# Antibody Fv variants against a Fusobacterium DUF3139 protein

The starting design was an antibody Fv modelled against the strands and adjoining loops of a DUF3139 domain-containing protein from Fusobacterium. All structures and binding effects described here were computed, and none was measured.

Target sequence: MDKFKNYLKSFFLFWIIVTLSIGSYHYWKVNGRYHKPEWYRNYEILELNGRKYAIINYDKKSDKFLIVEAIIQDNELILDMKKRVFSDLINVPICHKKFKAVKAIK

Starting design: VH: QVQLVQSGAEVKKPGASVKVSCKAFGYDFTSSFLHWVRQAPGQGLEWVGWIHAGLDITNYAQKFQGRVTMTRDTSISTAYMELSRLRSDDTAVYYCARQHYGRFPQFIWGQGTMVTVSS VL: DIQMTQSPSSVSASVGDRVTIACRASESISSFLNWYQQRPGKAPQLLIYAASTLHSGVPSRFSGSGSGTDFTLTINSLQPEDFATYYCQQYKSSRKTFGGGTKLEIK

Predicted structure:
Amino acid sequence: MDKFKNYLKSFFLFWIIVTLSIGSYHYWKVNGRYHKPEWYRNYEILELNGRKYAIINYDKKSDKFLIVEAIIQDNELILDMKKRVFSDLINVPICHKKFKAVKAIK
Amino acid sequence: QVQLVQSGAEVKKPGASVKVSCKAFGYDFTSSFLHWVRQAPGQGLEWVGWIHAGLDITNYAQKFQGRVTMTRDTSISTAYMELSRLRSDDTAVYYCARQHYGRFPQFIWGQGTMVTVSS
Amino acid sequence: DIQMTQSPSSVSASVGDRVTIACRASESISSFLNWYQQRPGKAPQLLIYAASTLHSGVPSRFSGSGSGTDFTLTINSLQPEDFATYYCQQYKSSRKTFGGGTKLEIK
């Protein structure tokens, strides 16, 4: 009985650790890999069917870019950080641009 | 491993619509483009459009603007192509395809779905 | 949309021959060009991407060249399994287009 209870505790602990590890990895992959400083103003901009996106990171493991929806007004860049996604971008035109100011909206 | 499985053959009358499904296995469906390509019997390949499953953004060949709608259900990793106002020259095999360009390119095709439009 | 023109539409050749297939774009596509092989009754398979890069598992007798508007696929020492239809496809534009195809037949 006590050995069975210990197996159940170990099983639940393992599952909790796996779940937290997956959640932490996913969170870090989406949020923690964006580490460009406030003063950084050089961004690669792409357009997907009329919507503009800025490249904020590249993940070598998945071979994909981390992009965010962007608005460009008067040479200022507004990043909607709630709209981050990994994407394949090899065949999409990319424009490298330096902005007067960059603002990230969370 | 990586696989695209399409819905079965369809027979339709002119003026009707058809909706073909494509279920994706073994890759990150939401970070990728999925393409639709058709081939009429004895004819060449014709690109219909693509959908970005994560962004829900589509792009269609000019020929199909206004008649094609591409959608997806990310909860079941499935893409759909709906073609309306069918004509006899829409008779073709319709393929879905993953076209990943990167350091490790991956080009996977579904088995194809025959759509026959006849009066 | 960018138009892709393939020539010839068909070619007859023997095993061991060298075959060259041309593809022309209506505007510059840089090197954003794929070559596909399609055997009868099968889905197409990628041979070459980026105009000249062999896809994994493709025999070295296949080669691609060109940039801008004019591209070629070359098959050295033709094998029996190479009798198929070949398509080019541009991916420079967001809207992709295929060439009309080149059917390679046994002489």

Residues are numbered sequentially along each chain, and antibody residues carry a VH or VL label. VH supplied most of the starting interface. In CDR-H2, VH Leu55 and Ile57 covered target Leu48, Tyr53 and Val85, while VH His52 hydrogen-bonded to target Ser87. CDR-H1 met the backbone of target Asp88, and CDR-H3 reached target Asp63, Asp88, Ile90 and Asn91. VL Tyr91 also rested against target Asn91.

## The VH loops

Round 1 introduced VH L55I in CDR-H2, and predicted binding was essentially unchanged. Isoleucine lay against target Tyr53 and Val85 as leucine had, suggesting that this patch accepted either branched hydrocarbon. The starting design remained the running best.

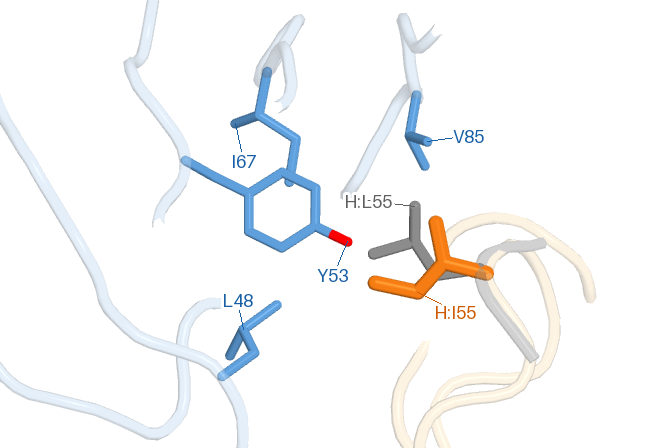
VH L55I beside target Leu48, Tyr53, Ile67 and Val85, with the old side chain gray, the new one orange and target residues blue. Throughout, dashed lines are the polar contacts of just the one model drawn; a bond that most other predictions lack is treated as absent in the text.

In round 2, VH H100K in CDR-H3 was predicted to strengthen binding. Histidine had hydrogen-bonded to target Asp63 and Asp88; lysine formed a salt bridge with the former and stayed against the latter. A full positive charge plausibly suited this acidic pair. VH Phe33 also gained contact with target Ile90, and VH Phe104 with target Asp63. The mutation was carried forward.

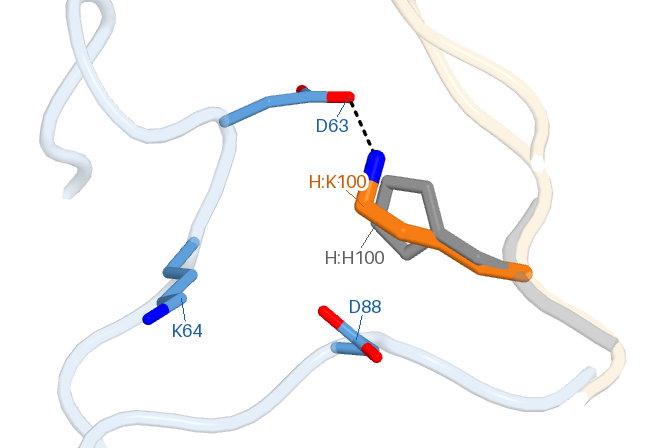
VH H100K with target Asp63, Lys64 and Asp88.

## VL beside target Asn91

Round 3 tried VL F32Q in CDR-L1, which came out far behind in the prediction. Phenylalanine had rested on target Asn91. The variant could not be placed reliably on the target, so loss of that aromatic surface was only a possible explanation. Phenylalanine stayed.

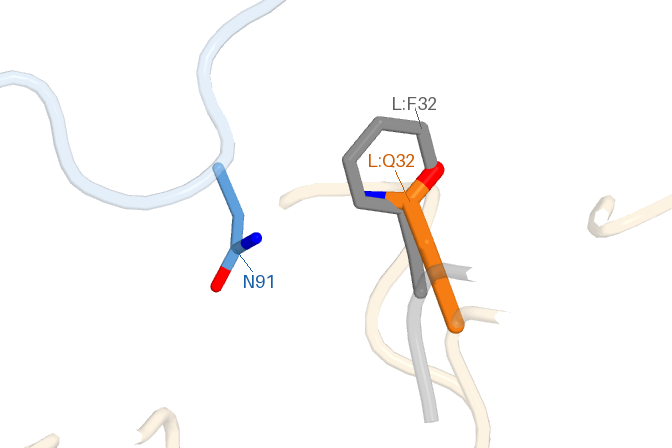
VL F32Q with target Asn91.

VL Y91A in CDR-L3, in round 4, was computed to be about neutral. Tyrosine had hydrogen-bonded to target Asn91 through its backbone, whereas alanine only grazed that residue. Meanwhile, VH Tyr101 gained a backbone hydrogen bond with target Leu89. The removed ring appeared dispensable, but the running best did not change.

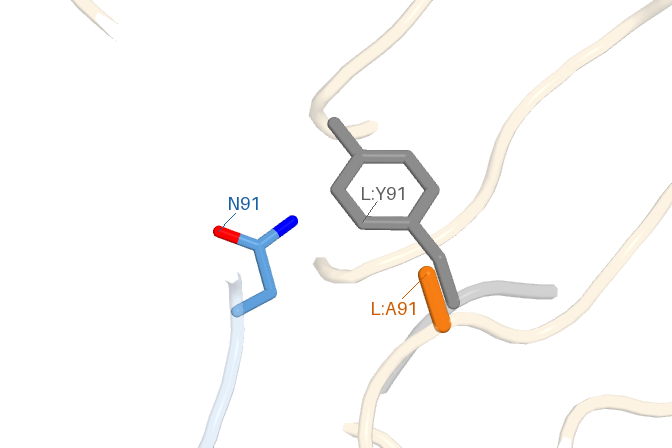
VL Y91A with target Asn91.

## CDR-H2 and CDR-L3 around target Leu48 and Ile90

Round 5 combined VH I57N with VL K96Y, and the pair was predicted to strengthen binding greatly. VH Ile57 had leaned on target Leu48, Arg51 and Tyr53. Asparagine kept the Arg51 contact and hydrogen-bonded to Tyr53 and the Leu48 backbone, which a hydrocarbon side chain cannot do. The backbones of VH Leu55 and Asp56 also gained hydrogen bonds to target Arg51.

VL Lys96 had lain against target Ile90, which tyrosine scarcely reached. The contacts pointed toward the asparagine, although this round could not separate the mutations. Both entered the running best.

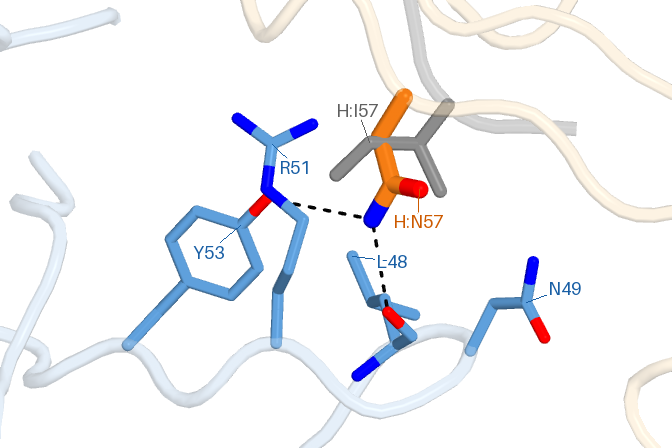
VH I57N with target Leu48, Asn49, Arg51 and Tyr53.

Round 6, VL Y96W, came out level in the prediction. Tyrosine's marginal contact with target Ile90 gave way to a tryptophan with no lasting target contact, suggesting that neither ring contributed much directly. Tyrosine was retained.

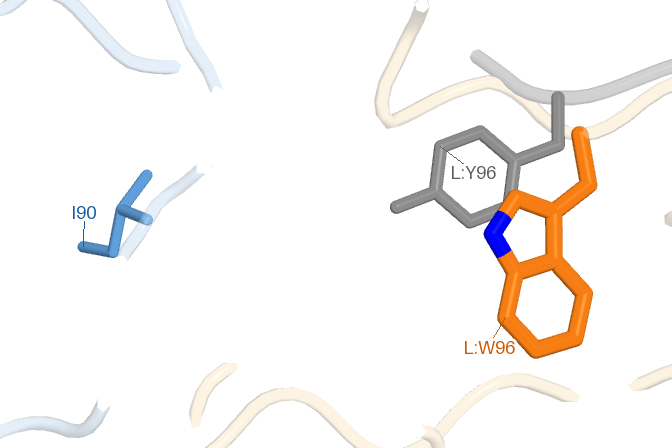
VL Y96W with target Ile90.

In round 7, VL S94E was computed to be favorable. Serine had only brushed target Ile90 and Val92. The longer glutamate lay against target Leu48 and hydrogen-bonded to the backbone of target Asn49. Its reach and its ability to accept a hydrogen bond probably let CDR-L3 engage a loop that CDR-H2 already held. This variant became the running best.

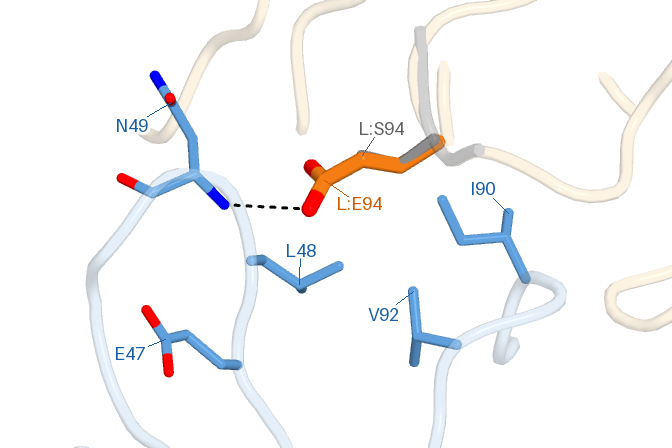
VL S94E with target Glu47, Leu48, Asn49, Ile90 and Val92.

## CDR-H1 and CDR-H2 along the target strands

Round 8 paired VH S31T with VH N57D and was predicted to weaken binding sharply. Threonine preserved serine's hydrogen bonds to target Lys64 and Asp88 and added contact with target Phe86. Aspartate kept the bond to target Tyr53 and formed a salt bridge with target Arg51, but lost the bond to the target Leu48 backbone. The neighboring VH backbone bonds to Arg51 disappeared too.

Aspartate lacks asparagine's side-chain hydrogen-bond donor, which may have mattered, though a cost from threonine could not be excluded. Neither mutation was kept.

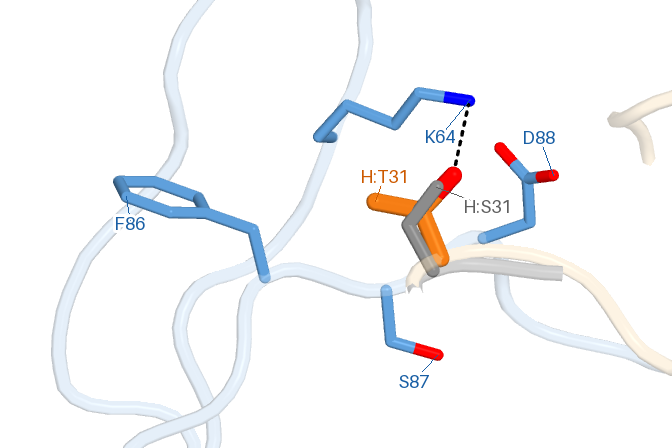
VH S31T with target Lys64, Phe86, Ser87 and Asp88.

Round 9 made VH F33V in CDR-H1, a change expected to hurt binding. Phenylalanine had spanned target Leu48 and Ile90, while valine held no consistent contact. The smaller side chain was probably too short to bridge these hydrophobic residues, and new contacts elsewhere apparently did not compensate. The running best stood.

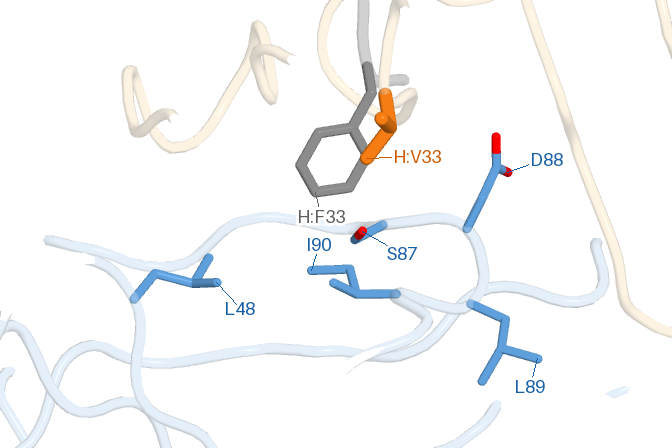
VH F33V with target Leu48 and the stretch from Ser87 to Ile90.

VH H52F, in round 10, was computed to be strongly unfavorable. Histidine's hydrogen bond to target Ser87 was replaced by nonpolar contact with target Ser87 and Ile90, and the CDR-H2 backbone lost its bonds to target Arg51. An aromatic ring without polar nitrogens seemed insufficient here, and the mutation was dropped.

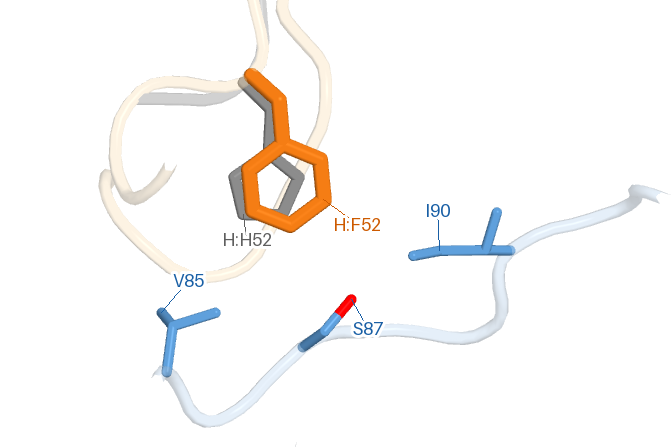
VH H52F with target Val85, Ser87 and Ile90.

Round 11 tested VH L55D, which was expected to hurt binding badly. Leucine had covered target Tyr53, Ile67 and Val85 while its backbone bonded to target Arg51. No dependable binding arrangement emerged for the variant. The cost of burying a charge on that hydrophobic patch offered a likely reason, and leucine stayed.

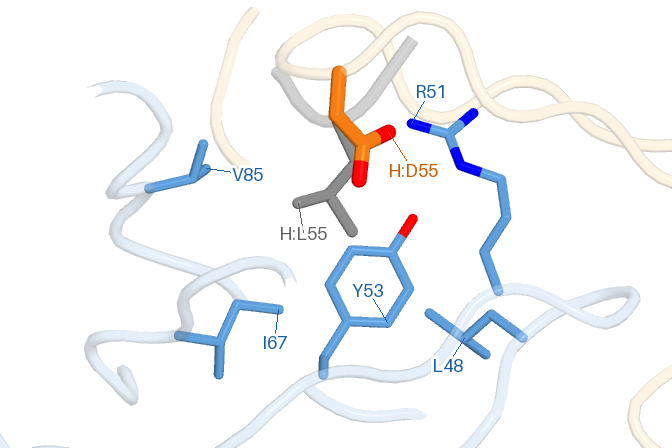
VH L55D, overlaid on the earlier design's pose, with target Leu48, Arg51, Tyr53, Ile67 and Val85.

In round 12, VH N57Q came out far behind the running best in the prediction. Asparagine had hydrogen-bonded to target Leu48 and Tyr53, but glutamine only skimmed target Asn49, Arg51 and Tyr53. The adjacent VH backbone bonds to Arg51 were again lost. Since the amide was preserved, the extra methylene probably put it out of position. Asparagine was retained.

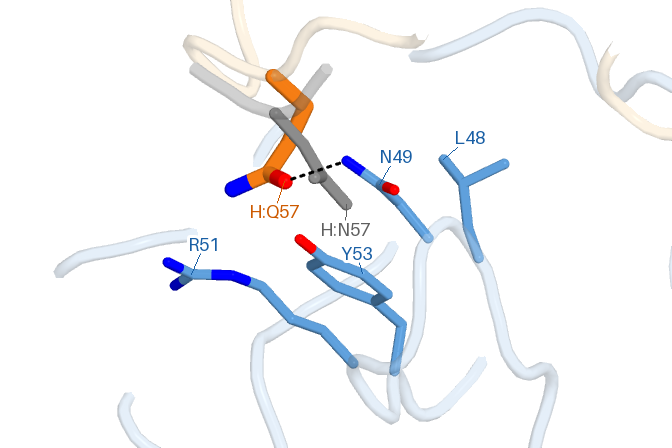
VH N57Q with target Leu48, Asn49, Arg51 and Tyr53.

Round 13 brought VH H52T and VH L55W together, and they were predicted to weaken binding greatly. The original residues had supplied the bond to target Ser87 and the cover over target Tyr53, Ile67 and Val85. The variant's placement was too uncertain to assign contacts. Threonine may have been too short, tryptophan too bulky, or both. The pair was set aside.

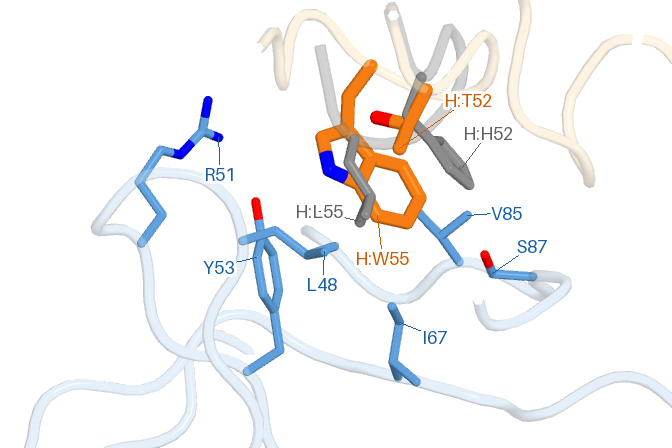
VH H52T and L55W, overlaid on the earlier design's pose, with target Leu48, Arg51, Tyr53, Ile67, Val85 and Ser87.

For round 14, VH H52V was computed to be highly unfavorable. Valine touched target Leu89 instead of bonding to target Ser87. VH Phe33 shifted from target Ile90 to Leu89, and VL Phe32 lost target Asn91. Together with round 10, this suggested that histidine's polar ring helped position the interface. Histidine stayed.

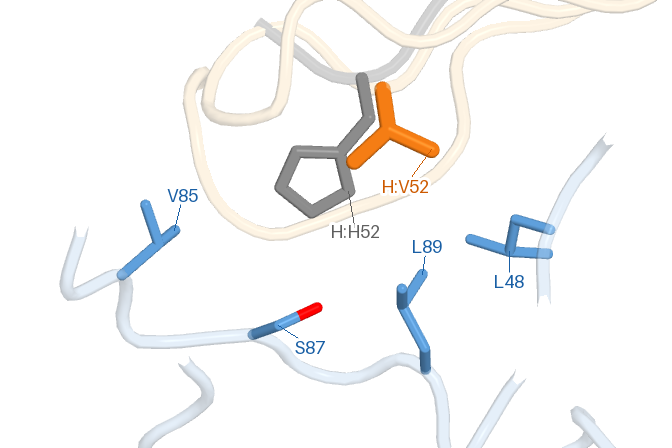
VH H52V with target Leu48, Val85, Ser87 and Leu89.

## CDR-H2 with CDR-L1 and CDR-H1

Round 15 combined VH D56W and VL F32S, which together were expected to hurt binding. Tryptophan kept aspartate's backbone bond to target Arg51, whereas serine lost phenylalanine's contact with target Asn91. The VL Tyr91 backbone also lost its bond to Asn91. As in round 3, removing the VL ring may have been costly, but its share was not isolated. Neither mutation was carried forward.

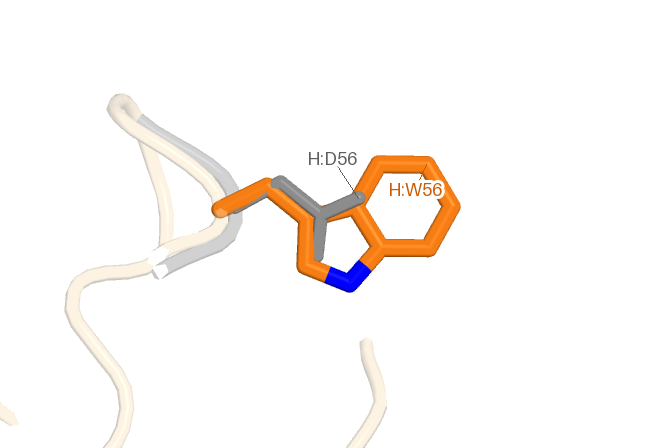
VH D56W, with no target residue near enough to be drawn.

In round 16, VH F33P with VH N57L came out behind in the prediction. Proline did not maintain phenylalanine's contacts with target Leu48 and Ile90. Leucine rested on target Leu48 without asparagine's hydrogen bonds. The Fv also shifted on the target, making the effects harder to separate. The running best was unchanged.

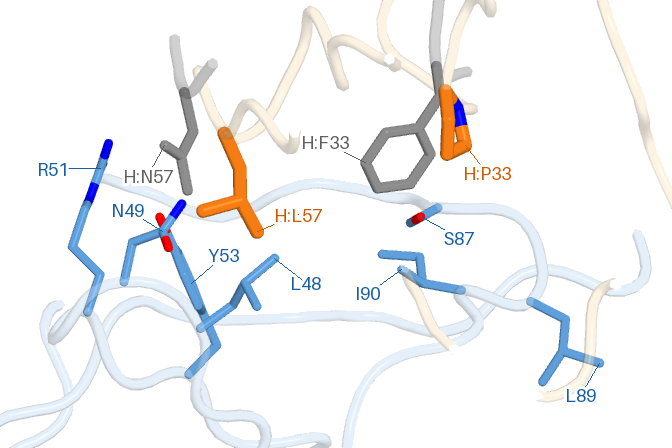
VH F33P and N57L with target Leu48, Asn49, Arg51, Tyr53, Ser87, Leu89 and Ile90.

## The whole interface

The best design overall came from round 7 and carried VH I57N, VH H100K, VL S94E and VL K96Y. It was predicted to bind far more strongly than the start, and its interface was modelled with confidence.

Final design: VH: QVQLVQSGAEVKKPGASVKVSCKAFGYDFTSSFLHWVRQAPGQGLEWVGWIHAGLDNTNYAQKFQGRVTMTRDTSISTAYMELSRLRSDDTAVYYCARQKYGRFPQFIWGQGTMVTVSS VL: DIQMTQSPSSVSASVGDRVTIACRASESISSFLNWYQQRPGKAPQLLIYAASTLHSGVPSRFSGSGSGTDFTLTINSLQPEDFATYYCQQYKSERYTFGGGTKLEIK

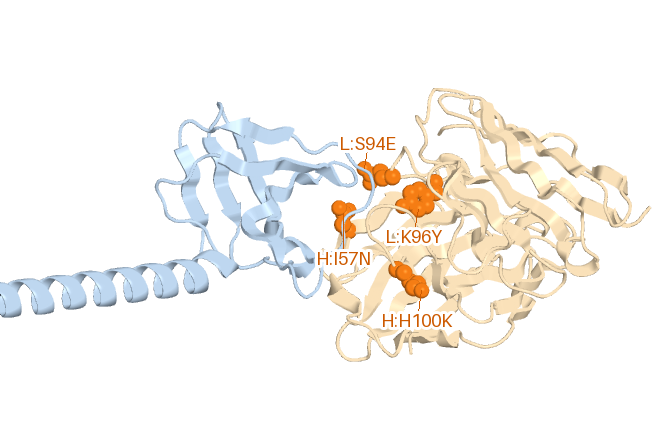
The final complex, with the target pale blue, the Fv pale orange and side chains that differ from the start as orange spheres.

The predictions favored an interface centered on CDR-H2, with precisely placed polar groups beside hydrophobic cover. The polar positions were VH His52, facing target Ser87, and VH Asn57, whose short amide reached target Tyr53 and the Leu48 backbone. Cover came from leucine or isoleucine at VH position 55, over target Tyr53 and Val85, and from the VH Phe33 ring across target Leu48 and Ile90.

Around that center, the predictions favored VL Phe32 against target Asn91 and VL Glu94 at the target Asn49 backbone. They also preferred lysine to histidine at VH position 100, although its salt bridge to target Asp63 was not among the final contacts. VL positions 91 and 96 appeared more tolerant.

The changes to avoid, by these predictions, were replacing VH His52, lengthening VH Asn57 or removing its amide, putting an acidic residue at VH position 55, and trading the rings of VH Phe33 or VL Phe32 for smaller side chains.